The target was a pyridoxamine 5'-phosphate oxidase family protein from a Geodermatophilaceae bacterium.

Target sequence: MEPVADRPFMPGYGVPAEGGDLLPFSYAEQRLTEAVNYWLSTVAPDGAPHLMPVWAVWLDGTAQFSTGSESRKTKNLRAEPRCTIAPQCSNDAELVVVEGHARQVRASGLPAFAAAVEAKYSFDMSGMLDQPVFAVVPGKIIALDETFSAHATRWTFPGRSRS

Starting minibinder, 66 residues: MKTDEELLKEIEEHLAYNLQGFNQQFGPEDYDPDDYTPEEVIEIVAKAFEKFSKSAEKSLEKKFGQ

Co-folded model of the target and the binder:
């Protein structure tokens, strides 16, 4: 349940091998919660990268968003659920990247998603829940702050790999 | 207490913000022209926008109607 925190593998970038200066997981969660815009990267059927902005909410340890059922984001995720999502942080020097896989949120989870969107964006999502909602389930999260390498932290989520 | 001008500016900003979100989530730029004609994309987006419009009205009323 709790992610395992350590250093990202970034040889040559001055990341300390060990140290007590790892970022707390709340650093990542705050930025994943507070960002307005997120960048979502998906894989097209021919392997091409696709990058689009989305609105998202951080809910139940996942980044959740809605998009059109026939959109390229949806088609890509249905064919290849592995993806990345990153909040556009208000401070340029603060970086958070989520690597994981998308799953479609089931009907029982849609009220919580709609409530979170309304709380965050002041937008009543209830009339648009016929569109798919995806949850990006993290396998790994990496964060940097203004020190770049000194505090670089990776969180690994055991048992969340897509099978 | 807000002036009428301040209130109208806040309403304008809220609508612009909602339209940006709609375009990012449901807008035409995310439809592949190899898969869809412009007419097909117009129909898909217009249906989504009709629902968005009802949601935006509710959101305006909740945020500014009191």
């Amino acid at each position: 349940m709790e992610p395992v925190a350590d250093r990202p593998f970034m040889p040559g970038y001055g990341v300390p091998a060990e140290g007590g200066d790892l970022l707390p997981f709340s650093y990542a969660e705050q930025r994943l919660t507070e960002a307005v815009n997120y960048w979502l990267s998906t894989v097209a059927p021919d392997g091409a990268p696709h990058l689009m902005p989305v609105w998202a909410v951080w809910l139940d340890g996942t980044a959740q968003f809605s998009t059109g059922s026939e959109s390229r984001k949806t088609k890509n995720l249905r064919a290849e659920p592995r993806c990345t999502i990153a909040p556009q942080c208000s401070n340029d020097a603060e970086l958070v990247v989520v690597e994981g896989h998308a799953r479609q949120v089931r009907a029982s989870g849609l009220p919580a998603f709609a409530a979170a969107v309304e709380a965050k964006y002041s937008f009543d999502m209830s009339g648009m829940l016929d569109q798919p909602v995806f949850a990006v389930v993290p396998g790994k999260i990496i964060a940097l702050d203004e020190t770049f390498s000194a505090h670089a932290t990776r969180w690994t989520f055991p048992g969340r790999s897509r099978s | 207490m807000k002036t009428d001008e301040e209130l109208l500016k806040e309403i304008e900003e809220h609508l612009a913000y909602n339209l940006q979100g709609f375009n990012q989530q449901f807008g035409p730029e995310d439809y592949d022209p190899d898969d869809y004609t412009p007419e097909e994309v117009i129909e898909i987006v217009a249906k989504a926008f009709e629902k968005f419009s009802k949601s935006a009205e509710k959101s305006l009323e909740k945020k500014f109607g009191q």

The site on the target included strand residues between His50 and Ser66, a charged stretch from Glu70 to Lys75, and a largely loop segment from Tyr121 to Gln131 bearing aromatic and methionine side chains. All structures and binding effects described here were computed, and none was measured experimentally.

Each trial made one mutation in the current lead, the best binder so far. The starting design could not be placed on the target with confidence.

## Trial 1: Gln25 to Leu

Changing Gln25 to Leu in the binder's first helix was predicted to be neutral. Neither the amide nor the hydrophobic side chain gave a reliable binding mode, and the starting design remained the lead.

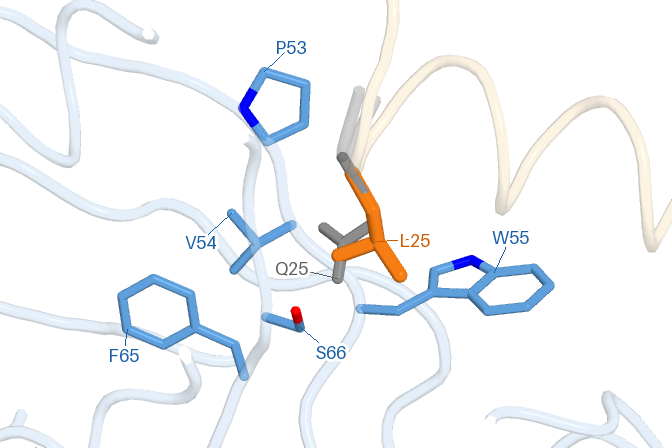
Binder Gln25 to Leu near target Val54, Trp55 and Ser66, with the old side chain gray, the new one orange and target residues blue. In every panel, a dashed line is a polar contact in that particular model; the text follows the consensus of the predictions, so the two can differ.

## Trial 2: Ala56 to Glu

With Ala56 changed to Glu in the second helix, predicted binding was essentially unchanged. The added carboxylate found no consistent partner on the target, and the mutation was set aside.

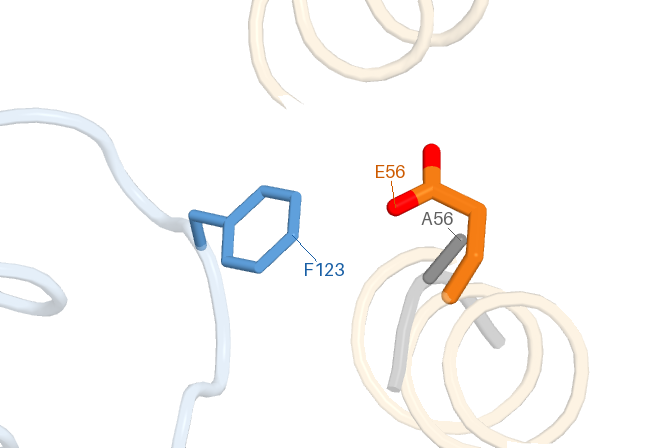
Binder Ala56 to Glu, shown with target Phe123.

## Trial 3: Phe26 to His

Mutating Phe26 to His in the first helix ranked lower and was dropped. The new ring was smaller and more polar, but with both placements uncertain, no particular contact could explain the decline.

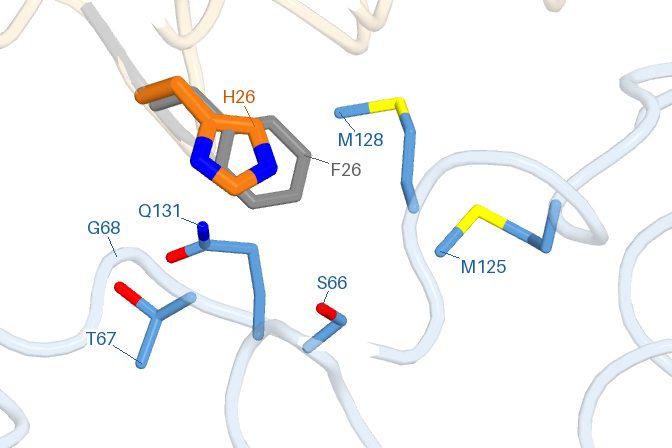
Binder Phe26 to His, shown with target Thr67, Met125 and Met128.

## Trial 4: Ser59 to Val

Ser59 to Val, in the second helix, ranked about level with the lead and was not kept. Trading a hydroxyl for a branched hydrocarbon left the binder's position unresolved.

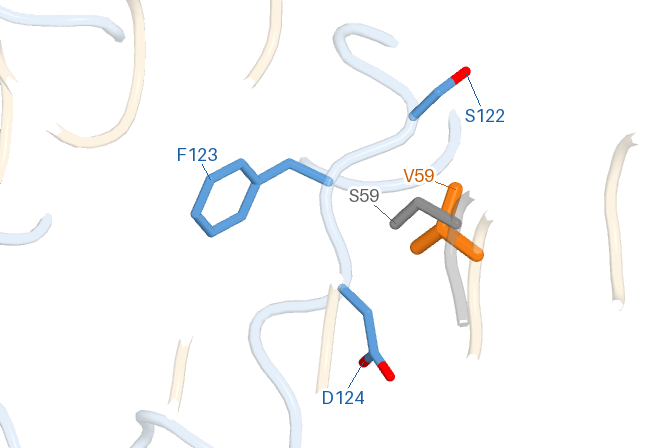
Binder Ser59 to Val, shown with target Ser122, Phe123 and Asp124.

## Trial 5: Lys51 to Arg

Changing Lys51 to Arg in the same helix was predicted to be neutral. The exchange preserved the positive charge and brought no dependable placement, so Lys stayed.

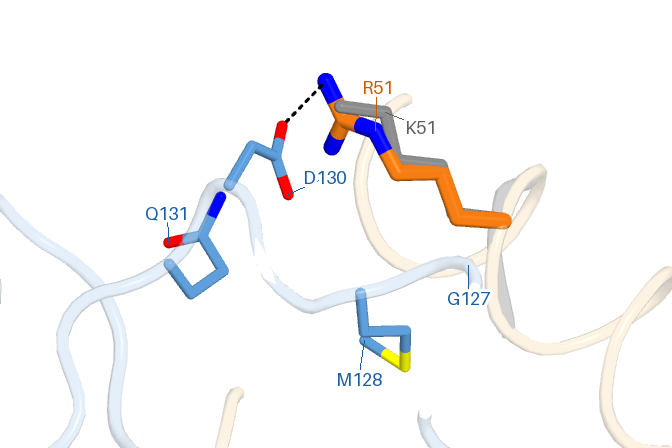
Binder Lys51 to Arg, shown with target Met128, Asp130 and Gln131.

## Trial 6: Gln25 to Asn

Gln25 to Asn was strongly favored by the calculation and became the current lead. The binder now adopted a defined position. Asn25 lay against target Val54 and Trp55 and hydrogen-bonded to the backbone of Trp55 and Ser66, while its own backbone bonded to Thr67. Asn carries the same amide as Gln on a chain one methylene shorter, which probably put that group at the right distance from the target's main chain.

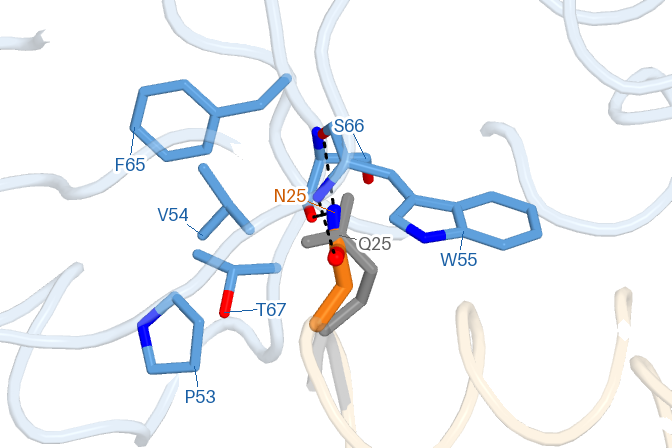
Binder Gln25 to Asn, shown with target Val54, Trp55, Ser66 and Thr67.

## Trial 7: Ala48 to Ile

Ala48 to Ile, in the second helix, was predicted to stabilize the complex and was carried forward. Ala had only grazed target Met128 and Gln131, whereas Ile packed against Gln131, presumably filling space the methyl group could not. The gain came although binder Asp30 lost contact with target Ser71 and binder Asp35 lost a salt bridge to target Arg72.

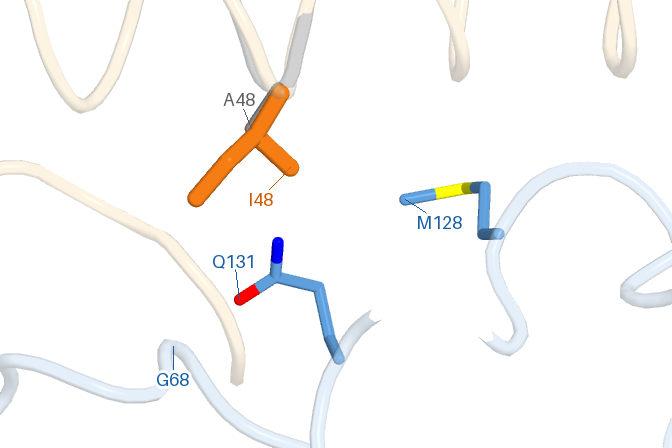
Binder Ala48 to Ile, shown with target Met128 and Gln131.

## Trial 8: Asn25 to Leu

Predicted binding was reduced by Asn25 to Leu, and Asn was retained. Leu kept the backbone bond to target Thr67 and touched Phe123, but gave up the packing on Val54 and Trp55 and the hydrogen bonds to Trp55 and Ser66. Binder Ser59 also lost its bond to the backbone of target Asp124. Leu is close to Asn in size, so the missing amide was the likely cause.

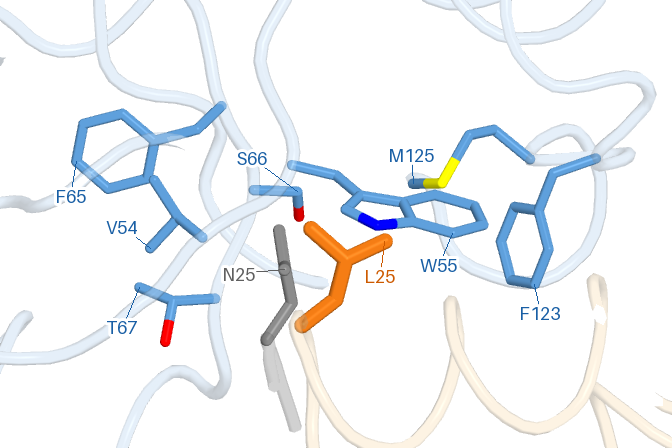
Binder Asn25 to Leu, shown with target Trp55, Ser66, Thr67 and Phe123.

## Trial 9: Tyr17 to Phe

Tyr17 to Phe, in the first helix, left predicted binding about the same and was not adopted. Both rings rested on target Val36, Trp55 and Tyr121, suggesting that the hydroxyl contributed little.

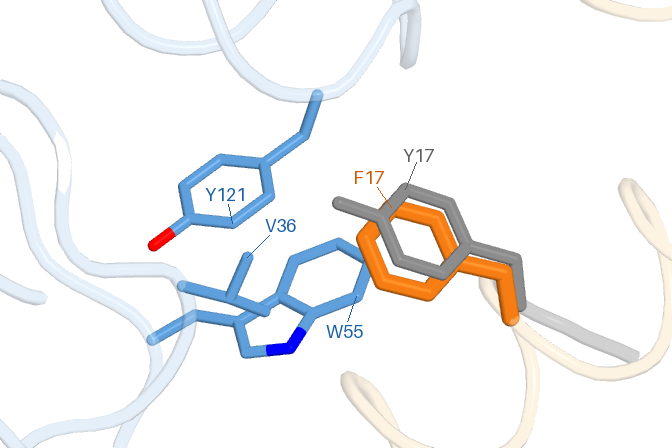
Binder Tyr17 to Phe, shown with target Val36, Trp55 and Tyr121.

## Trial 10: Asp30 to Asn

Asp30 to Asn, in the loop between the binder's helices, was predicted to be strongly deleterious and was rejected. Asp30 had formed a salt bridge with target Lys73, hydrogen-bonded to His50 and the backbone of Arg72 and Lys73, and packed against Met52. With Asn, the whole binder's placement became uncertain. Since the shape hardly changed, the negative charge was probably what this basic patch required.

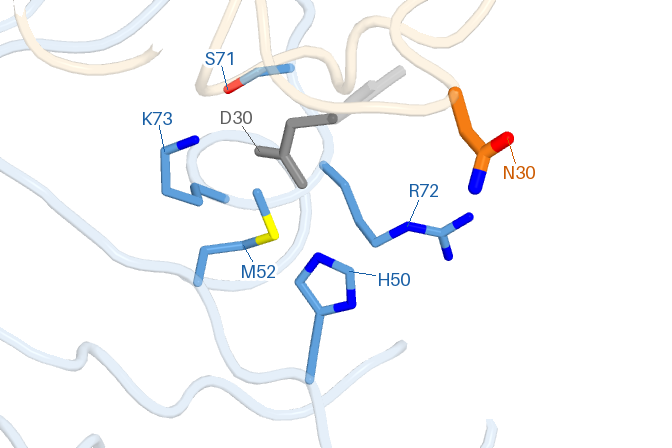
Binder Asp30 to Asn, overlaid on the earlier design's pose beside target His50, Met52, Arg72 and Lys73.

## Trial 11: Asp32 to Ser

The calculation disfavored Asp32 to Ser, in the same loop, so Asp stayed. Asp32 had packed against target Arg72 and formed a salt bridge with it, while the shorter, uncharged Ser scarcely reached it. New contacts between binder Asp30 and target Ser71 apparently did not compensate.

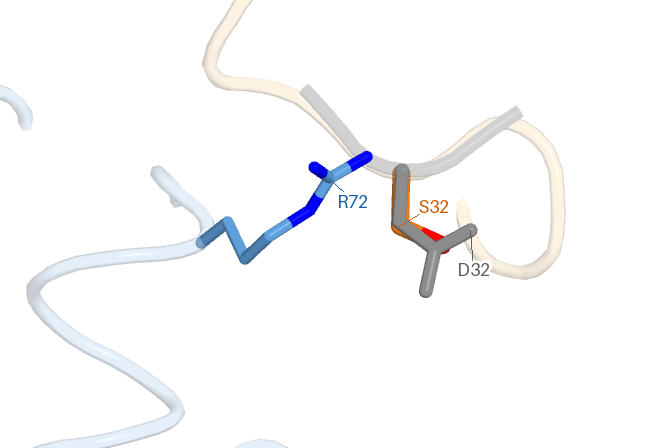
Binder Asp32 to Ser, shown with target Arg72.

## Trial 12: Asn25 to Met

Asn25 to Met ranked lower and was discarded. Met spread across target Trp55, Ser66, Phe123 and Met125 and kept the backbone bond to Thr67, but could not reproduce the amide's hydrogen bonds. Neighboring contacts shifted too, with binder Phe26 leaving target Met125. Together with the Gln and Leu variants, this suggested that a short polar group mattered more here than broad hydrophobic contact.

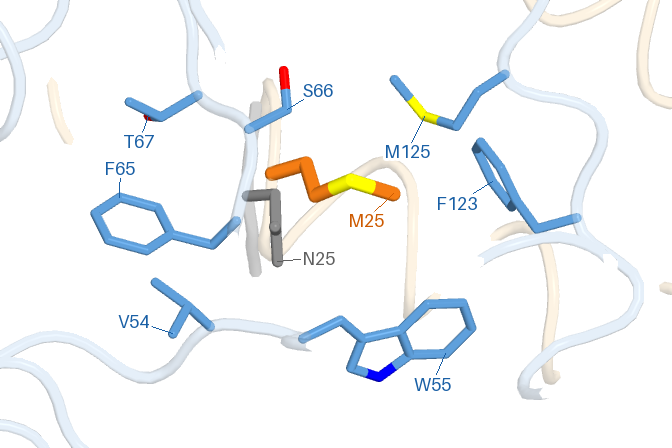
Binder Asn25 to Met, shown with target Trp55, Ser66, Phe123 and Met125.

## Trial 13: Tyr31 to Asn

Tyr31 to Asn, in the loop, was predicted to destabilize the complex severely and was not kept. The Tyr ring had lain against target Glu70 and Ser71, and without it no reliable binding mode remained. Those contacts alone hardly explained so large an effect, though the ring may also have supported the loop's shape.

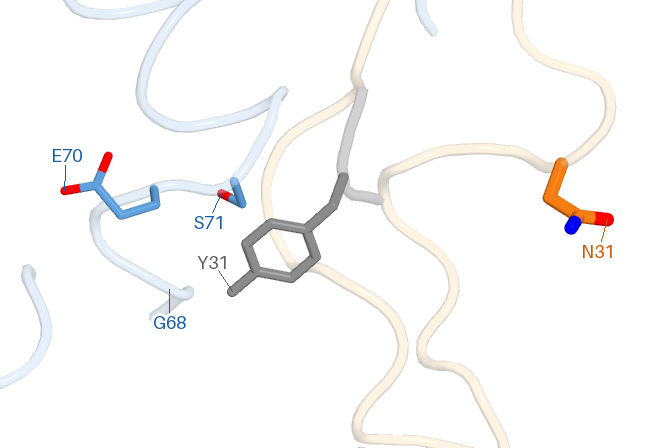
Binder Tyr31 to Asn, overlaid on the earlier design's pose beside target Gly68, Glu70 and Ser71.

## Trial 14: Tyr17 to Val

Changing Tyr17 to Val reduced predicted binding, leaving the lead as it was. Val still touched target Trp55 but no longer reached Val36 or Tyr121. As Phe had been tolerated, the position seemed to need the breadth of an aromatic ring.

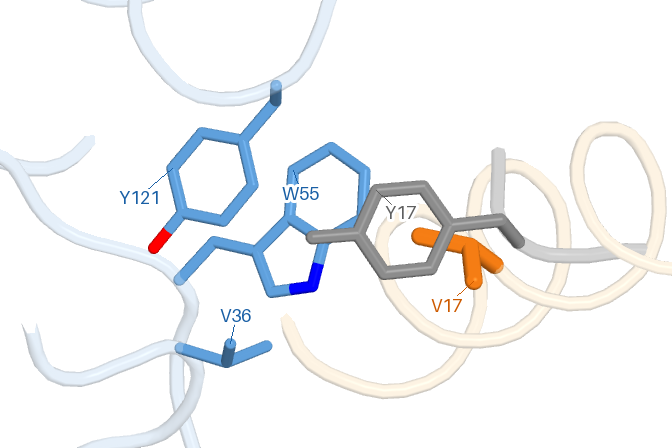
Binder Tyr17 to Val, shown with target Val36, Trp55 and Tyr121.

## Trial 15: Tyr31 to His

Tyr31 to His was disfavored by the calculation and dropped. His held on to target Glu70 but lost Ser71. The penalty was milder than with Asn, consistent with a smaller ring partly replacing Tyr.

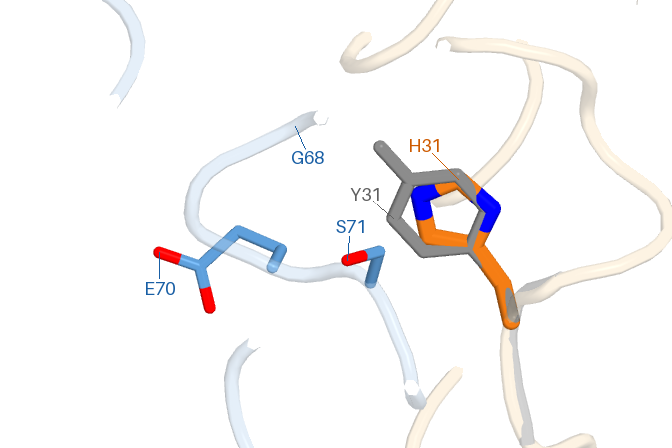
Binder Tyr31 to His, shown with target Glu70 and Ser71.

## Trial 16: Asp35 to Glu

Asp35 to Glu, also in the loop, was predicted to be neutral and was not carried forward. The longer acid kept the salt bridge to target Lys75 and added another to Arg72, but binder Tyr36 stopped packing on Lys75. The gain and loss may have canceled.

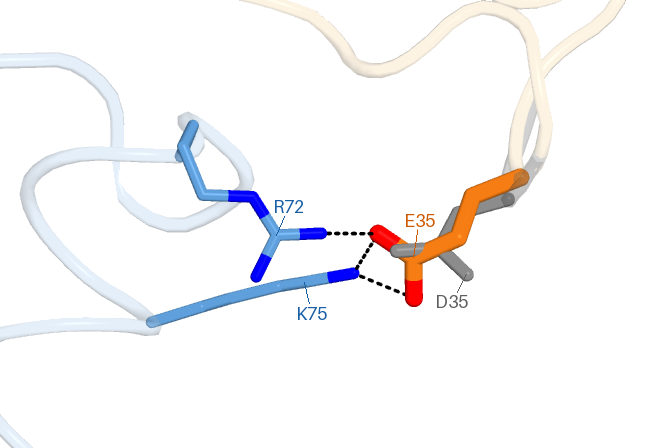
Binder Asp35 to Glu, shown with target Arg72 and Lys75.

## Trial 17: Asn18 to Met

Predicted binding was improved by Asn18 to Met in the first helix, and this variant became the lead. Both residues packed on target Phe123, but a flexible, nonpolar side chain plausibly suited the ring better than an amide. Nearby, binder His14 gained a hydrogen bond to the backbone of target Ser122, and binder Ser55 met target Met128. Binder Asp30 regained contact with target Ser71 while losing its bond to His50.

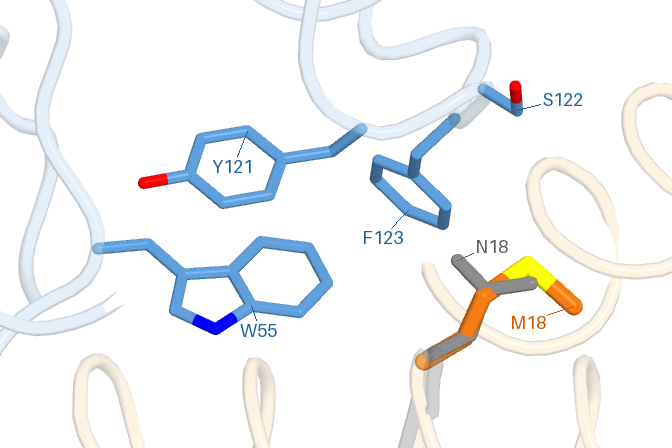
Binder Asn18 to Met, shown with target Trp55, Tyr121, Ser122 and Phe123.

## The resulting design

The best design combined Gln25 to Asn, Ala48 to Ile and Asn18 to Met. It ranked far higher than the start and had a confidently predicted interface.

Final sequence: MKTDEELLKEIEEHLAYMLQGFNQNFGPEDYDPDDYTPEEVIEIVAKIFEKFSKSAEKSLEKKFGQ

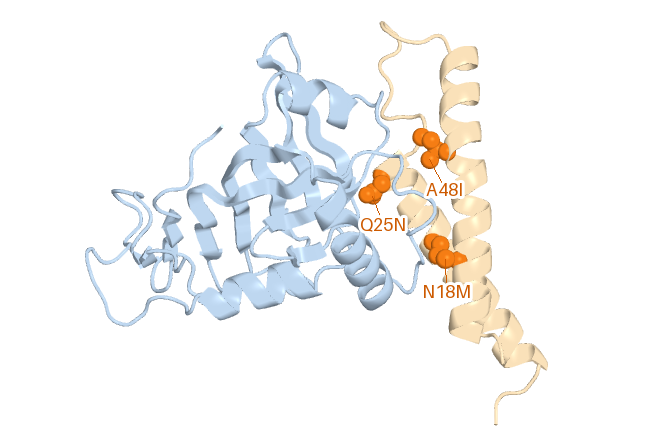
The whole final complex, with the target pale blue, the binder pale orange and the side chains that differ from the start as orange spheres.

## What the target wanted

The predictions favored a short amide, Asn, at binder position 25, bonding to the backbone of target Trp55 and Ser66. In the binder's loop they favored Asp30 and Asp32 facing target Lys73 and Arg72, with the large ring of Tyr31 against Glu70 and Ser71. Either Asp or Glu served at binder position 35, opposite target Lys75.

On the helices, the calculation preferred Tyr or Phe at binder position 17 over target Val36, Trp55 and Tyr121, Met at 18 against target Phe123, and Ile at 48 against target Gln131. Binder Phe26 and Phe52 also packed on target Met128, and binder Lys51 and Lys62 paired with target acids, although these roles were not tested in the well-defined complex.

The changes to avoid, according to the predictions, were a longer or hydrophobic side chain at binder position 25, His at 26, a smaller residue in place of the ring at 17 or 31, and loss of the negative charge at 32 or, above all, at 30.